# Substitutions in a minibinder against a HypC/HybG/HupF family chaperone

The target was a HypC/HybG/HupF family hydrogenase formation chaperone from Paenibacillaceae.

Target sequence: MCLSVPSKVLIVYPEEFEAKVEYLGARFVVGTRLLEQVEPGMYVLVHAGEAIQIIDEERALDGLLLWKEMLRET

Starting binder sequence: SEERRRRRRRRRRLIRKMVAAMREGKRRGNKELFRRNAERILDDFAAEAEDDEDMREFIQQARQIADILLN

Co-folded model of the target and the binder:
């Protein structure tokens, strides 16, 4: 089972086909070769180090909320 | 729009039910109780989703989160 995480795009590096993203306060670089027109402020699903889908902000925020709330209960 | 609000309400309803199931499992010290309740909640929402791609994708994400917490 591989987790797909909703991450906020902070910086795009078009020439490298990469972007710096943020997930739960952690920042890391992911590949963007599968997507077109990734821009800062967008939300993307990240799977295995690659951004695989641009997703709706409200859905992304709700996914992060679910994760945060469930972690609080552990 | 009305559809956007409906989708958000459905996601929030799923979140509330999953959090409640986790709380009950933790309060009882019963991980299997959480597993069964989480599976039932997710299956109920999947049956309700039909052709709502937004909800189907959100349910998939919720299943992944539950699996991580159970393992």

All structures and binding effects described here were predicted computationally, and none was measured.

1. With L69M introduced into the starting binder, predicted binding stayed about the same. Leucine 69, near the end of the binder's third helix, lay against target M70. The longer, more flexible methionine also reached target W67, L71 and T74, but binder R12 lost its packing against target D62, as did binder M18 against target M70. These changes may have offset one another. The starting binder remained the parent, the best design so far.

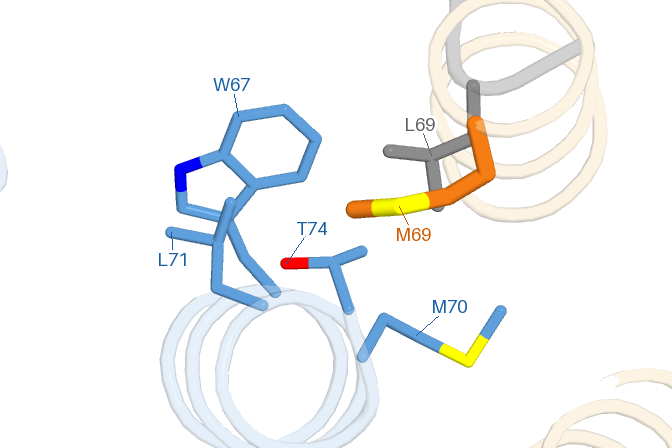
L69M beside target W67, M70, L71 and T74, with the old side chain in gray, the new one in orange and target residues in blue. Throughout, dashed lines are the polar contacts of just the one model drawn; some don't hold up in repeat predictions, and the text doesn't count them.

2. I68V+L69M was predicted to be affinity-enhancing. In helix 3, the smaller V68 kept the isoleucine's contact with target W67 but gave up target L3, while M69 added target W67 and L71 to the existing contact with M70. Because L69M alone had been neutral, the gain probably came from valine, either by itself or in combination with methionine. This design became the parent.

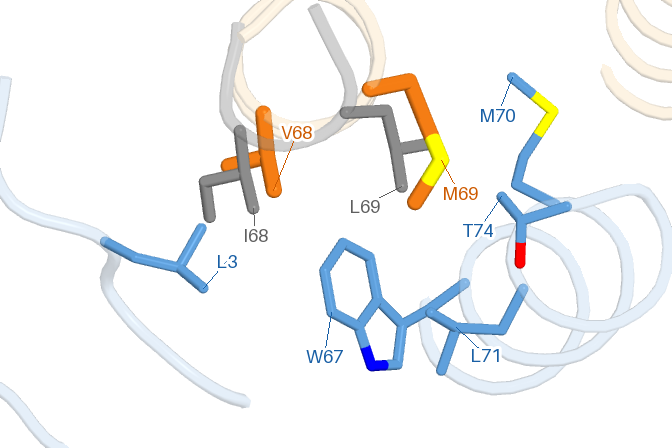
I68V+L69M with target L3, W67, M70, L71 and T74.

3. For predicted binding, M22L+I65A was beneficial. L22 in helix 1 met target M70 and E73, as methionine had. A65 in helix 3 kept target W67 and M70 but no longer reached L66. Binder V68 picked up target L3, and binder M69 lost target W67. A smaller residue at 65 may have let the helix sit more comfortably, although neither substitution was tested alone. Both were carried forward.

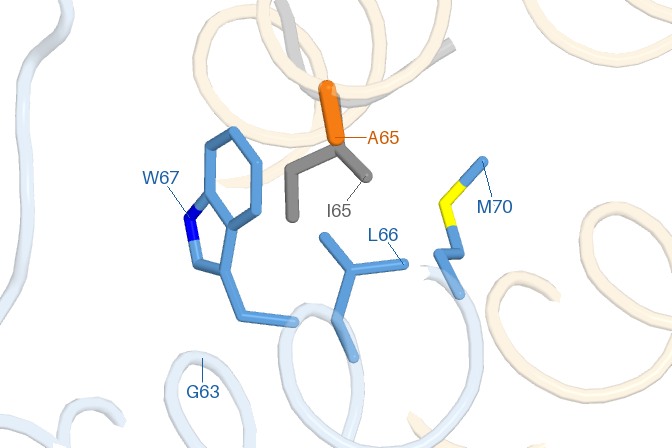
I65A with target G63, L66, W67 and M70.

4. When R12Y was made, modelled recognition of the target continued essentially unaltered. R12 in helix 1 had rested against target D62 and L65 and formed a salt bridge with D62. Tyrosine retained both neighbours and replaced the bridge with a hydrogen bond, while binder R8 and M18 gained packing contacts. A positive charge at 12 thus appeared dispensable. The parent was retained.

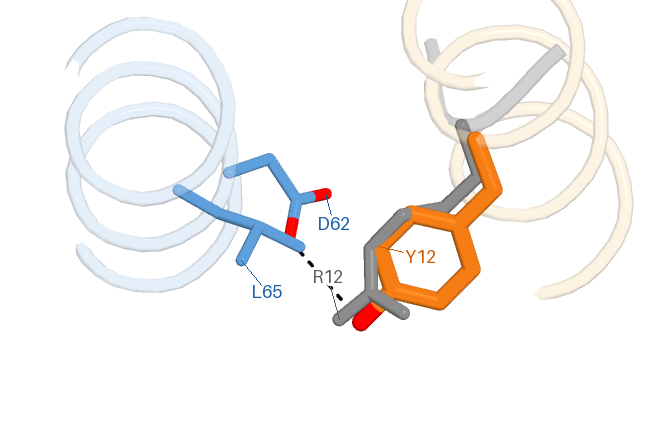
R12Y with target D62 and L65.

5. With M69Y, predicted binding deteriorated relative to the parent. M69 had lain against target M70, L71 and T74, whereas tyrosine touched only T74. The rigid ring probably could not follow this hydrophobic surface as an aliphatic chain did. Methionine was kept.

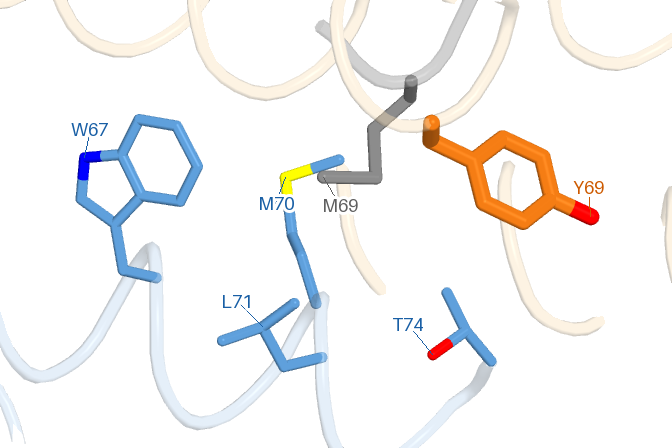
M69Y with target W67, M70, L71 and T74.

6. Introducing Q61M improved predicted binding. Q61 in helix 3 had only grazed target S4, P6, L45, R59 and L66. Methionine settled against target P6 and G63, suggesting that this largely nonpolar site suited a hydrophobic chain better than an amide. The gain came despite binder D54 approaching the like-charged target D56. This design became the parent.

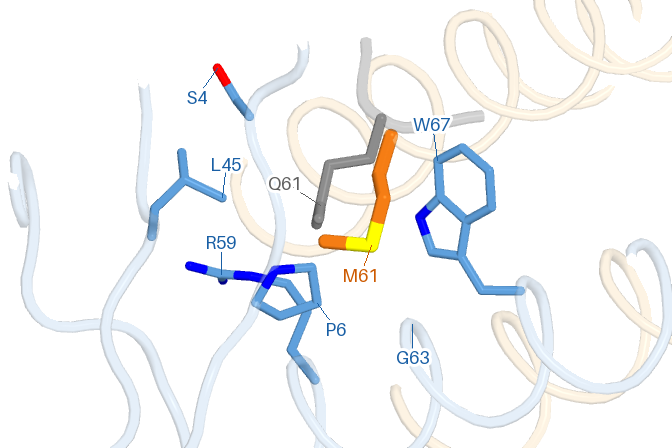
Q61M with target S4, P6, L45, R59, G63 and W67.

7. F58Y+A66M was predicted to be strongly affinity-reducing. In the parent's helix 3, F58 lay against target D62 and G63, and A66 made only marginal contact with target M70. The variant could not be placed reliably on the target, so no new contacts were available to explain the loss. A buried hydroxyl at 58 or excess bulk at 66 could have been responsible. Neither substitution was kept.

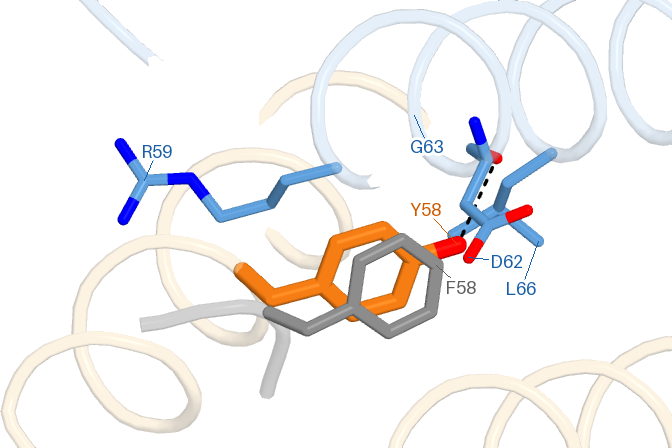
F58Y with target R59, D62, G63 and L66.

8. In terms of computed binding, R12K+A65R was detrimental. K12 preserved the salt bridge to target D62. R65 touched target W67, as alanine had, and added a hydrogen bond to the backbone of target S4. However, binder M61 lost target P6, binder I15 lost target L65, and a salt bridge to target E58 passed from binder R8 to R11. The large, charged R65 may have disturbed nearby packing, but this design did not isolate it. The parent was unchanged.

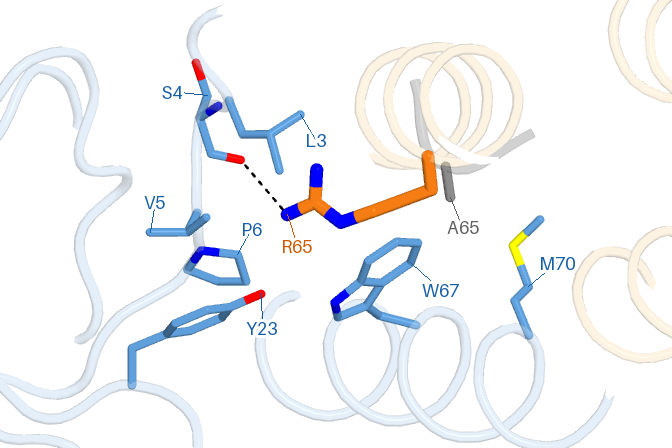
A65R with target L3, S4, P6, W67 and M70.

9. With A62L+A65L, predicted binding fell far below that of the parent. In helix 3, L62 remained, like the alanine, at the edge of contact with the target. L65 met target P6 and G63 instead of W67, and binder I15 lost target D62 and L65. The added bulk of the pair probably shifted the binder on the target. Both alanines were retained.

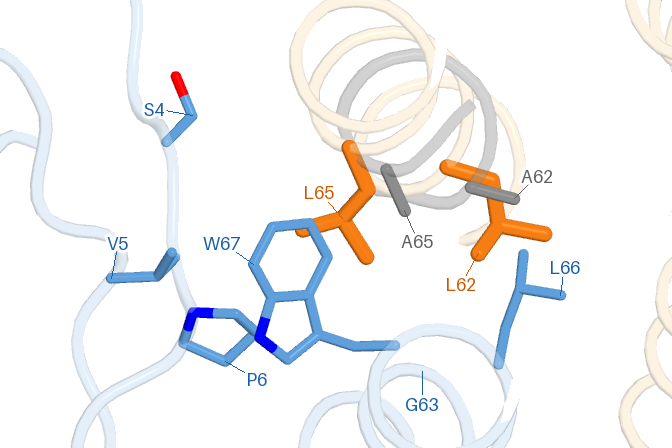
A62L+A65L with target S4, P6, G63, L66 and W67, the old binder laid onto the new pose.

10. Introducing M18E greatly weakened predicted binding. M18 in helix 1 only brushed target L66 in the parent, and the variant yielded no dependable binding geometry, so the contacts did not explain the size of the effect. One plausible cause was the cost of burying a carboxylate near the hydrophobic target L66 and M70. The substitution was discarded.

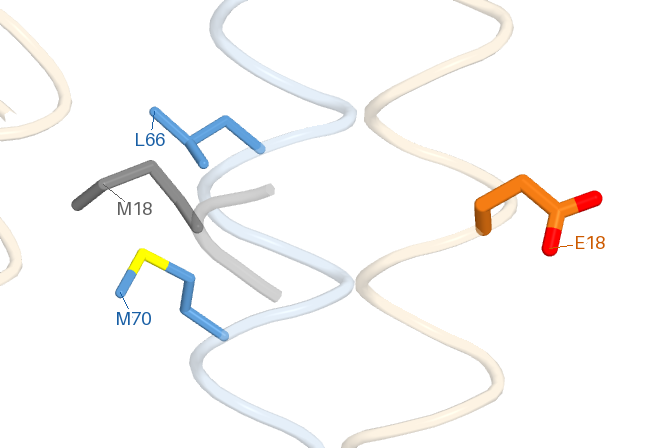
M18E with target L66 and M70, the variant laid onto the earlier design's pose.

11. E57W was predicted to enhance affinity. E57 in helix 3 had contacted target R59 and formed a salt bridge with it. Tryptophan stayed against R59, extended to target L45 and I55, and hydrogen-bonded to target Q53. Binder E53 formed a new bridge to R59, and binder M18 regained target M70. The indole probably helped by covering hydrophobic surface that glutamate had left unused, while neighbouring acids still paired with the arginine. This design became the parent.

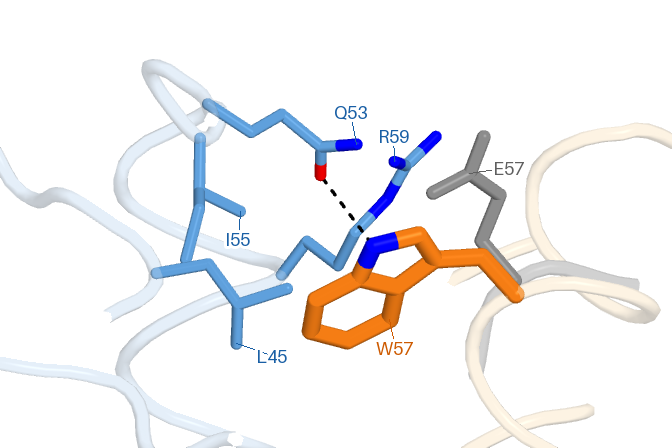
E57W with target L45, Q53, I55 and R59.

12. When R12E+M61F was made, predicted recognition was about the same. E12 lost the arginine's contacts with target D62 and L65 and formed no stable replacement, consistent with an acid facing an acid. F61 kept the methionine's contacts with target P6 and W67 and added L3, G63 and L66. The substitutions may have cancelled, or each may have mattered little. Neither was carried forward.

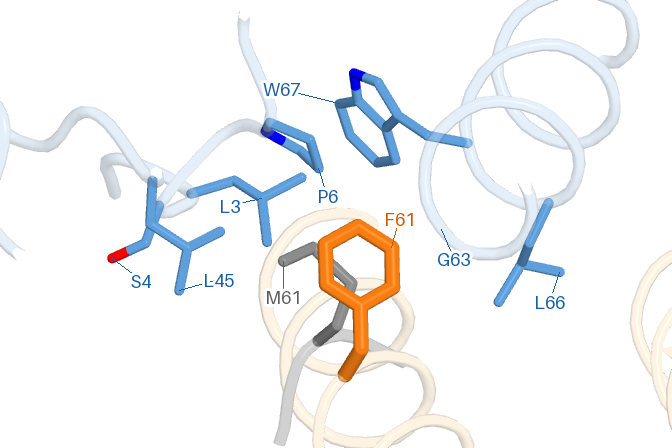
M61F with target L3, P6, G63, L66 and W67.

13. With R12K alone, predicted binding remained close to that of the parent. Lysine maintained the salt bridge to target D62 and the contact with target L65, although binder R8 lost its bridge to target E58. This tolerance pointed to A65R as the likelier cause of the loss in design 8, albeit on an earlier parent. Arginine was kept.

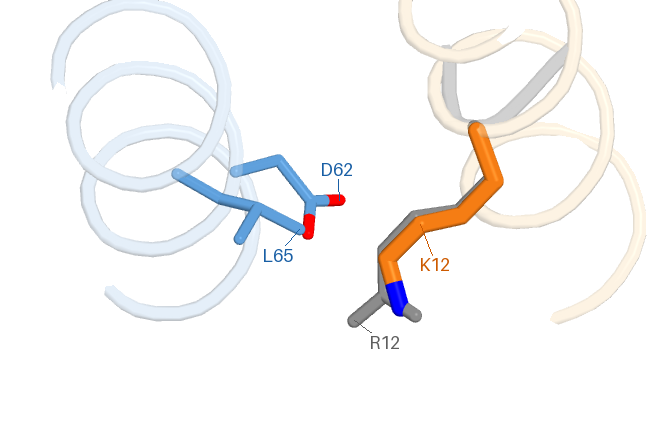
R12K with target D62 and L65.

14. Introducing M61H weakened predicted binding sharply. Histidine kept target P6, exchanged target W67 for G63, and hydrogen-bonded to the G63 backbone. Meanwhile binder W57 lost its hydrogen bond to target Q53, binder F58 lost target L66, and binder M18 lost target M70. As with the original glutamine, a polar side chain seemed poorly suited to this site, even with a hydrogen-bond partner. The parent was retained.

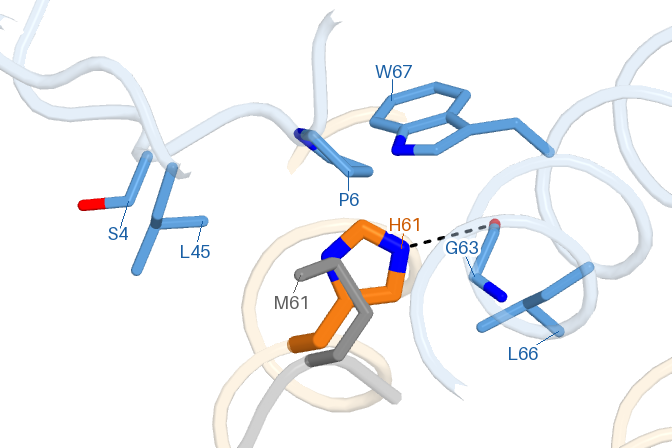
M61H with target P6, G63, L66 and W67.

15. M18Q was predicted to reduce affinity. M18 rested against target M70 in this parent, whereas glutamine only skimmed target L66, and binder A65 also lost its contact with M70. Together with M18E, this suggested that position 18 needed hydrophobic character and that even an uncharged polar group was costly. The substitution was not kept.

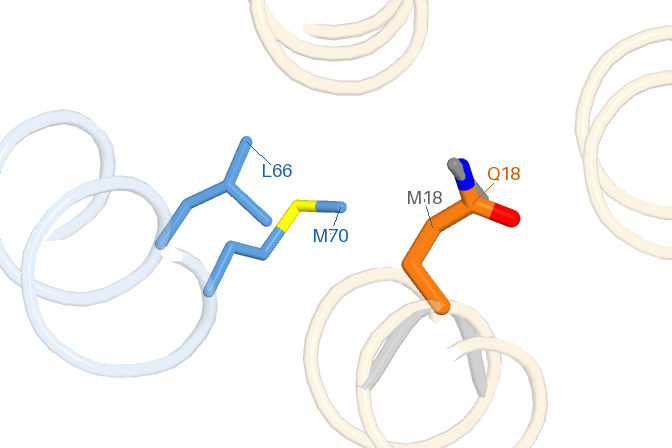
M18Q with target L66 and M70.

16. For modelled binding, R11F was highly detrimental. R11 in helix 1 had lain along target R59 and D62 and formed a salt bridge with D62. Phenylalanine touched only D62 and could not pair with its charge. Binder R12 also lost target D62 and L65, while binder I15 and V19 reached target E69 and E73, respectively, suggesting that the helix had slipped. A new bridge from binder R8 to D62 evidently did not compensate, and the parent stood.

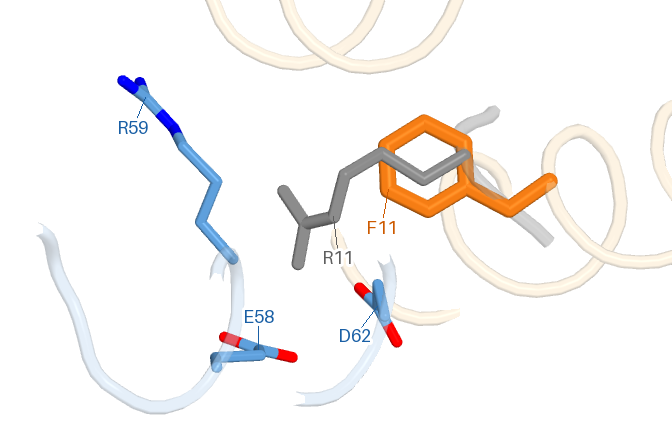
R11F with target E58, R59 and D62.

17. With R11Y+A65G, predicted binding deteriorated greatly relative to the parent. Y11 touched target D62 but lost the salt bridge and target R59, and the contacts of helix 1 rearranged much as with R11F. G65 scarcely reached target W67 and M70, against which alanine had packed. The resemblance to design 16 implicated the loss of R11, although glycine, a poor helix former, may have contributed. Both substitutions were discarded.

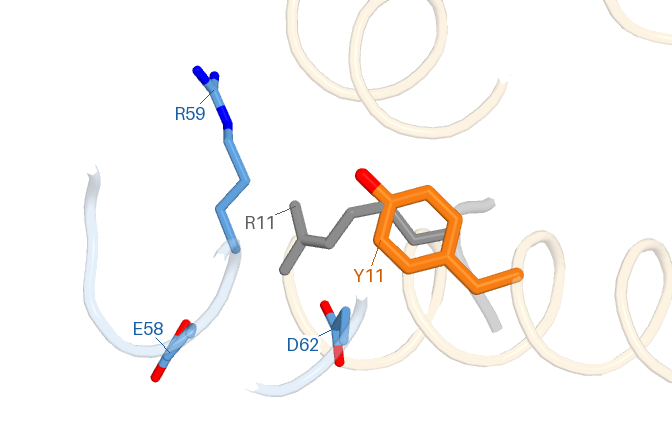
R11Y with target E58, R59 and D62.

18. With R12Q introduced, predicted binding stayed about the same. Glutamine replaced the arginine's salt bridge and packing with a hydrogen bond to target D62, and binder R8 switched its bridge from target E58 to D62. Neighbouring arginines probably satisfied this acidic patch, which would account for the tolerance at position 12. The parent was unchanged.

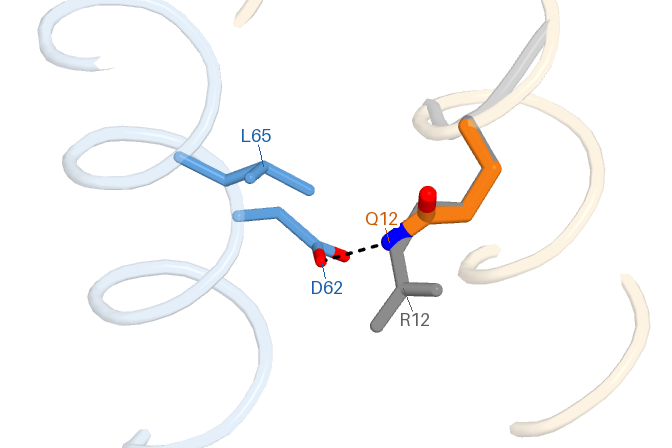
R12Q with target D62 and L65.

19. M18Q+F58R was predicted to be strongly affinity-reducing. In the parent, M18 contacted target M70, and F58 covered target D62, G63 and L66. No reliable complex was obtained for the variant, leaving its contacts unknown. M18Q alone had caused a smaller loss, so replacing the aromatic ring at 58 with a charged chain probably added to the damage. Neither substitution was kept.

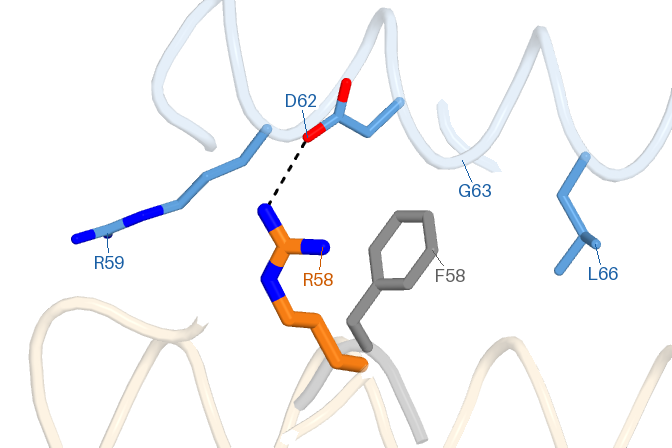
F58R with target R59, D62, G63 and L66.

The best design overall was design 11, which carried M22L+E57W+Q61M+I65A+I68V+L69M. Its predicted binding was far better than that of the starting binder, and its interface was modelled with confidence.

Final binder sequence: SEERRRRRRRRRRLIRKMVAALREGKRRGNKELFRRNAERILDDFAAEAEDDEDMRWFIQMARQAADVMLN

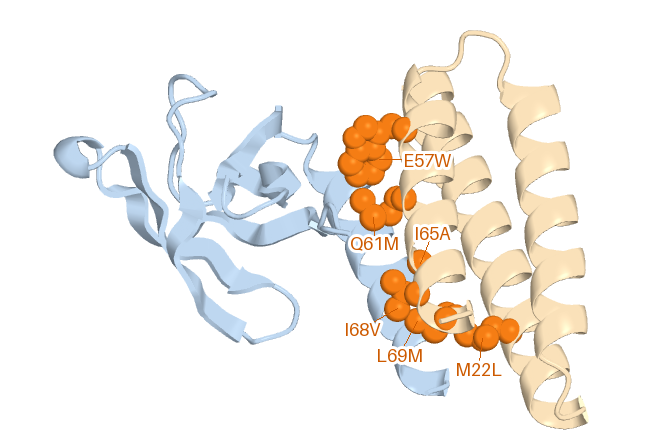
The final complex, with the target in pale blue, the binder in pale orange and side chains that differ from the start as orange spheres.

The predictions favored a binder that met the target's acidic residues with helix 1 and covered its nonpolar surface chiefly with helix 3. In helix 1, they favored arginine at 11, paired with target D62, over an aromatic residue. Position 12 bridged to the same aspartate but accepted lysine, glutamine or tyrosine. Methionine at 18, near target L66 and M70, was preferred to polar or acidic replacements. Binder I15, V19 and L22 continued the nonpolar face, flanked by salt bridges from R4, R8 and R23, although none of these was tested individually.

In helix 3, the predictions favored tryptophan at 57 against target L45, Q53 and I55, with nearby binder acids pairing with target R59, and a hydrophobic residue such as methionine at 61 against target P6 and W67. At the helix end they favored valine at 68 together with methionine at 69. They also supported keeping phenylalanine at 58 and alanine at 62 and 65, though only on the evidence of paired substitutions. The changes to avoid were polar side chains at 61, tyrosine at 69 and, less certainly, polar groups at 58 or added bulk around 62, 65 and 66.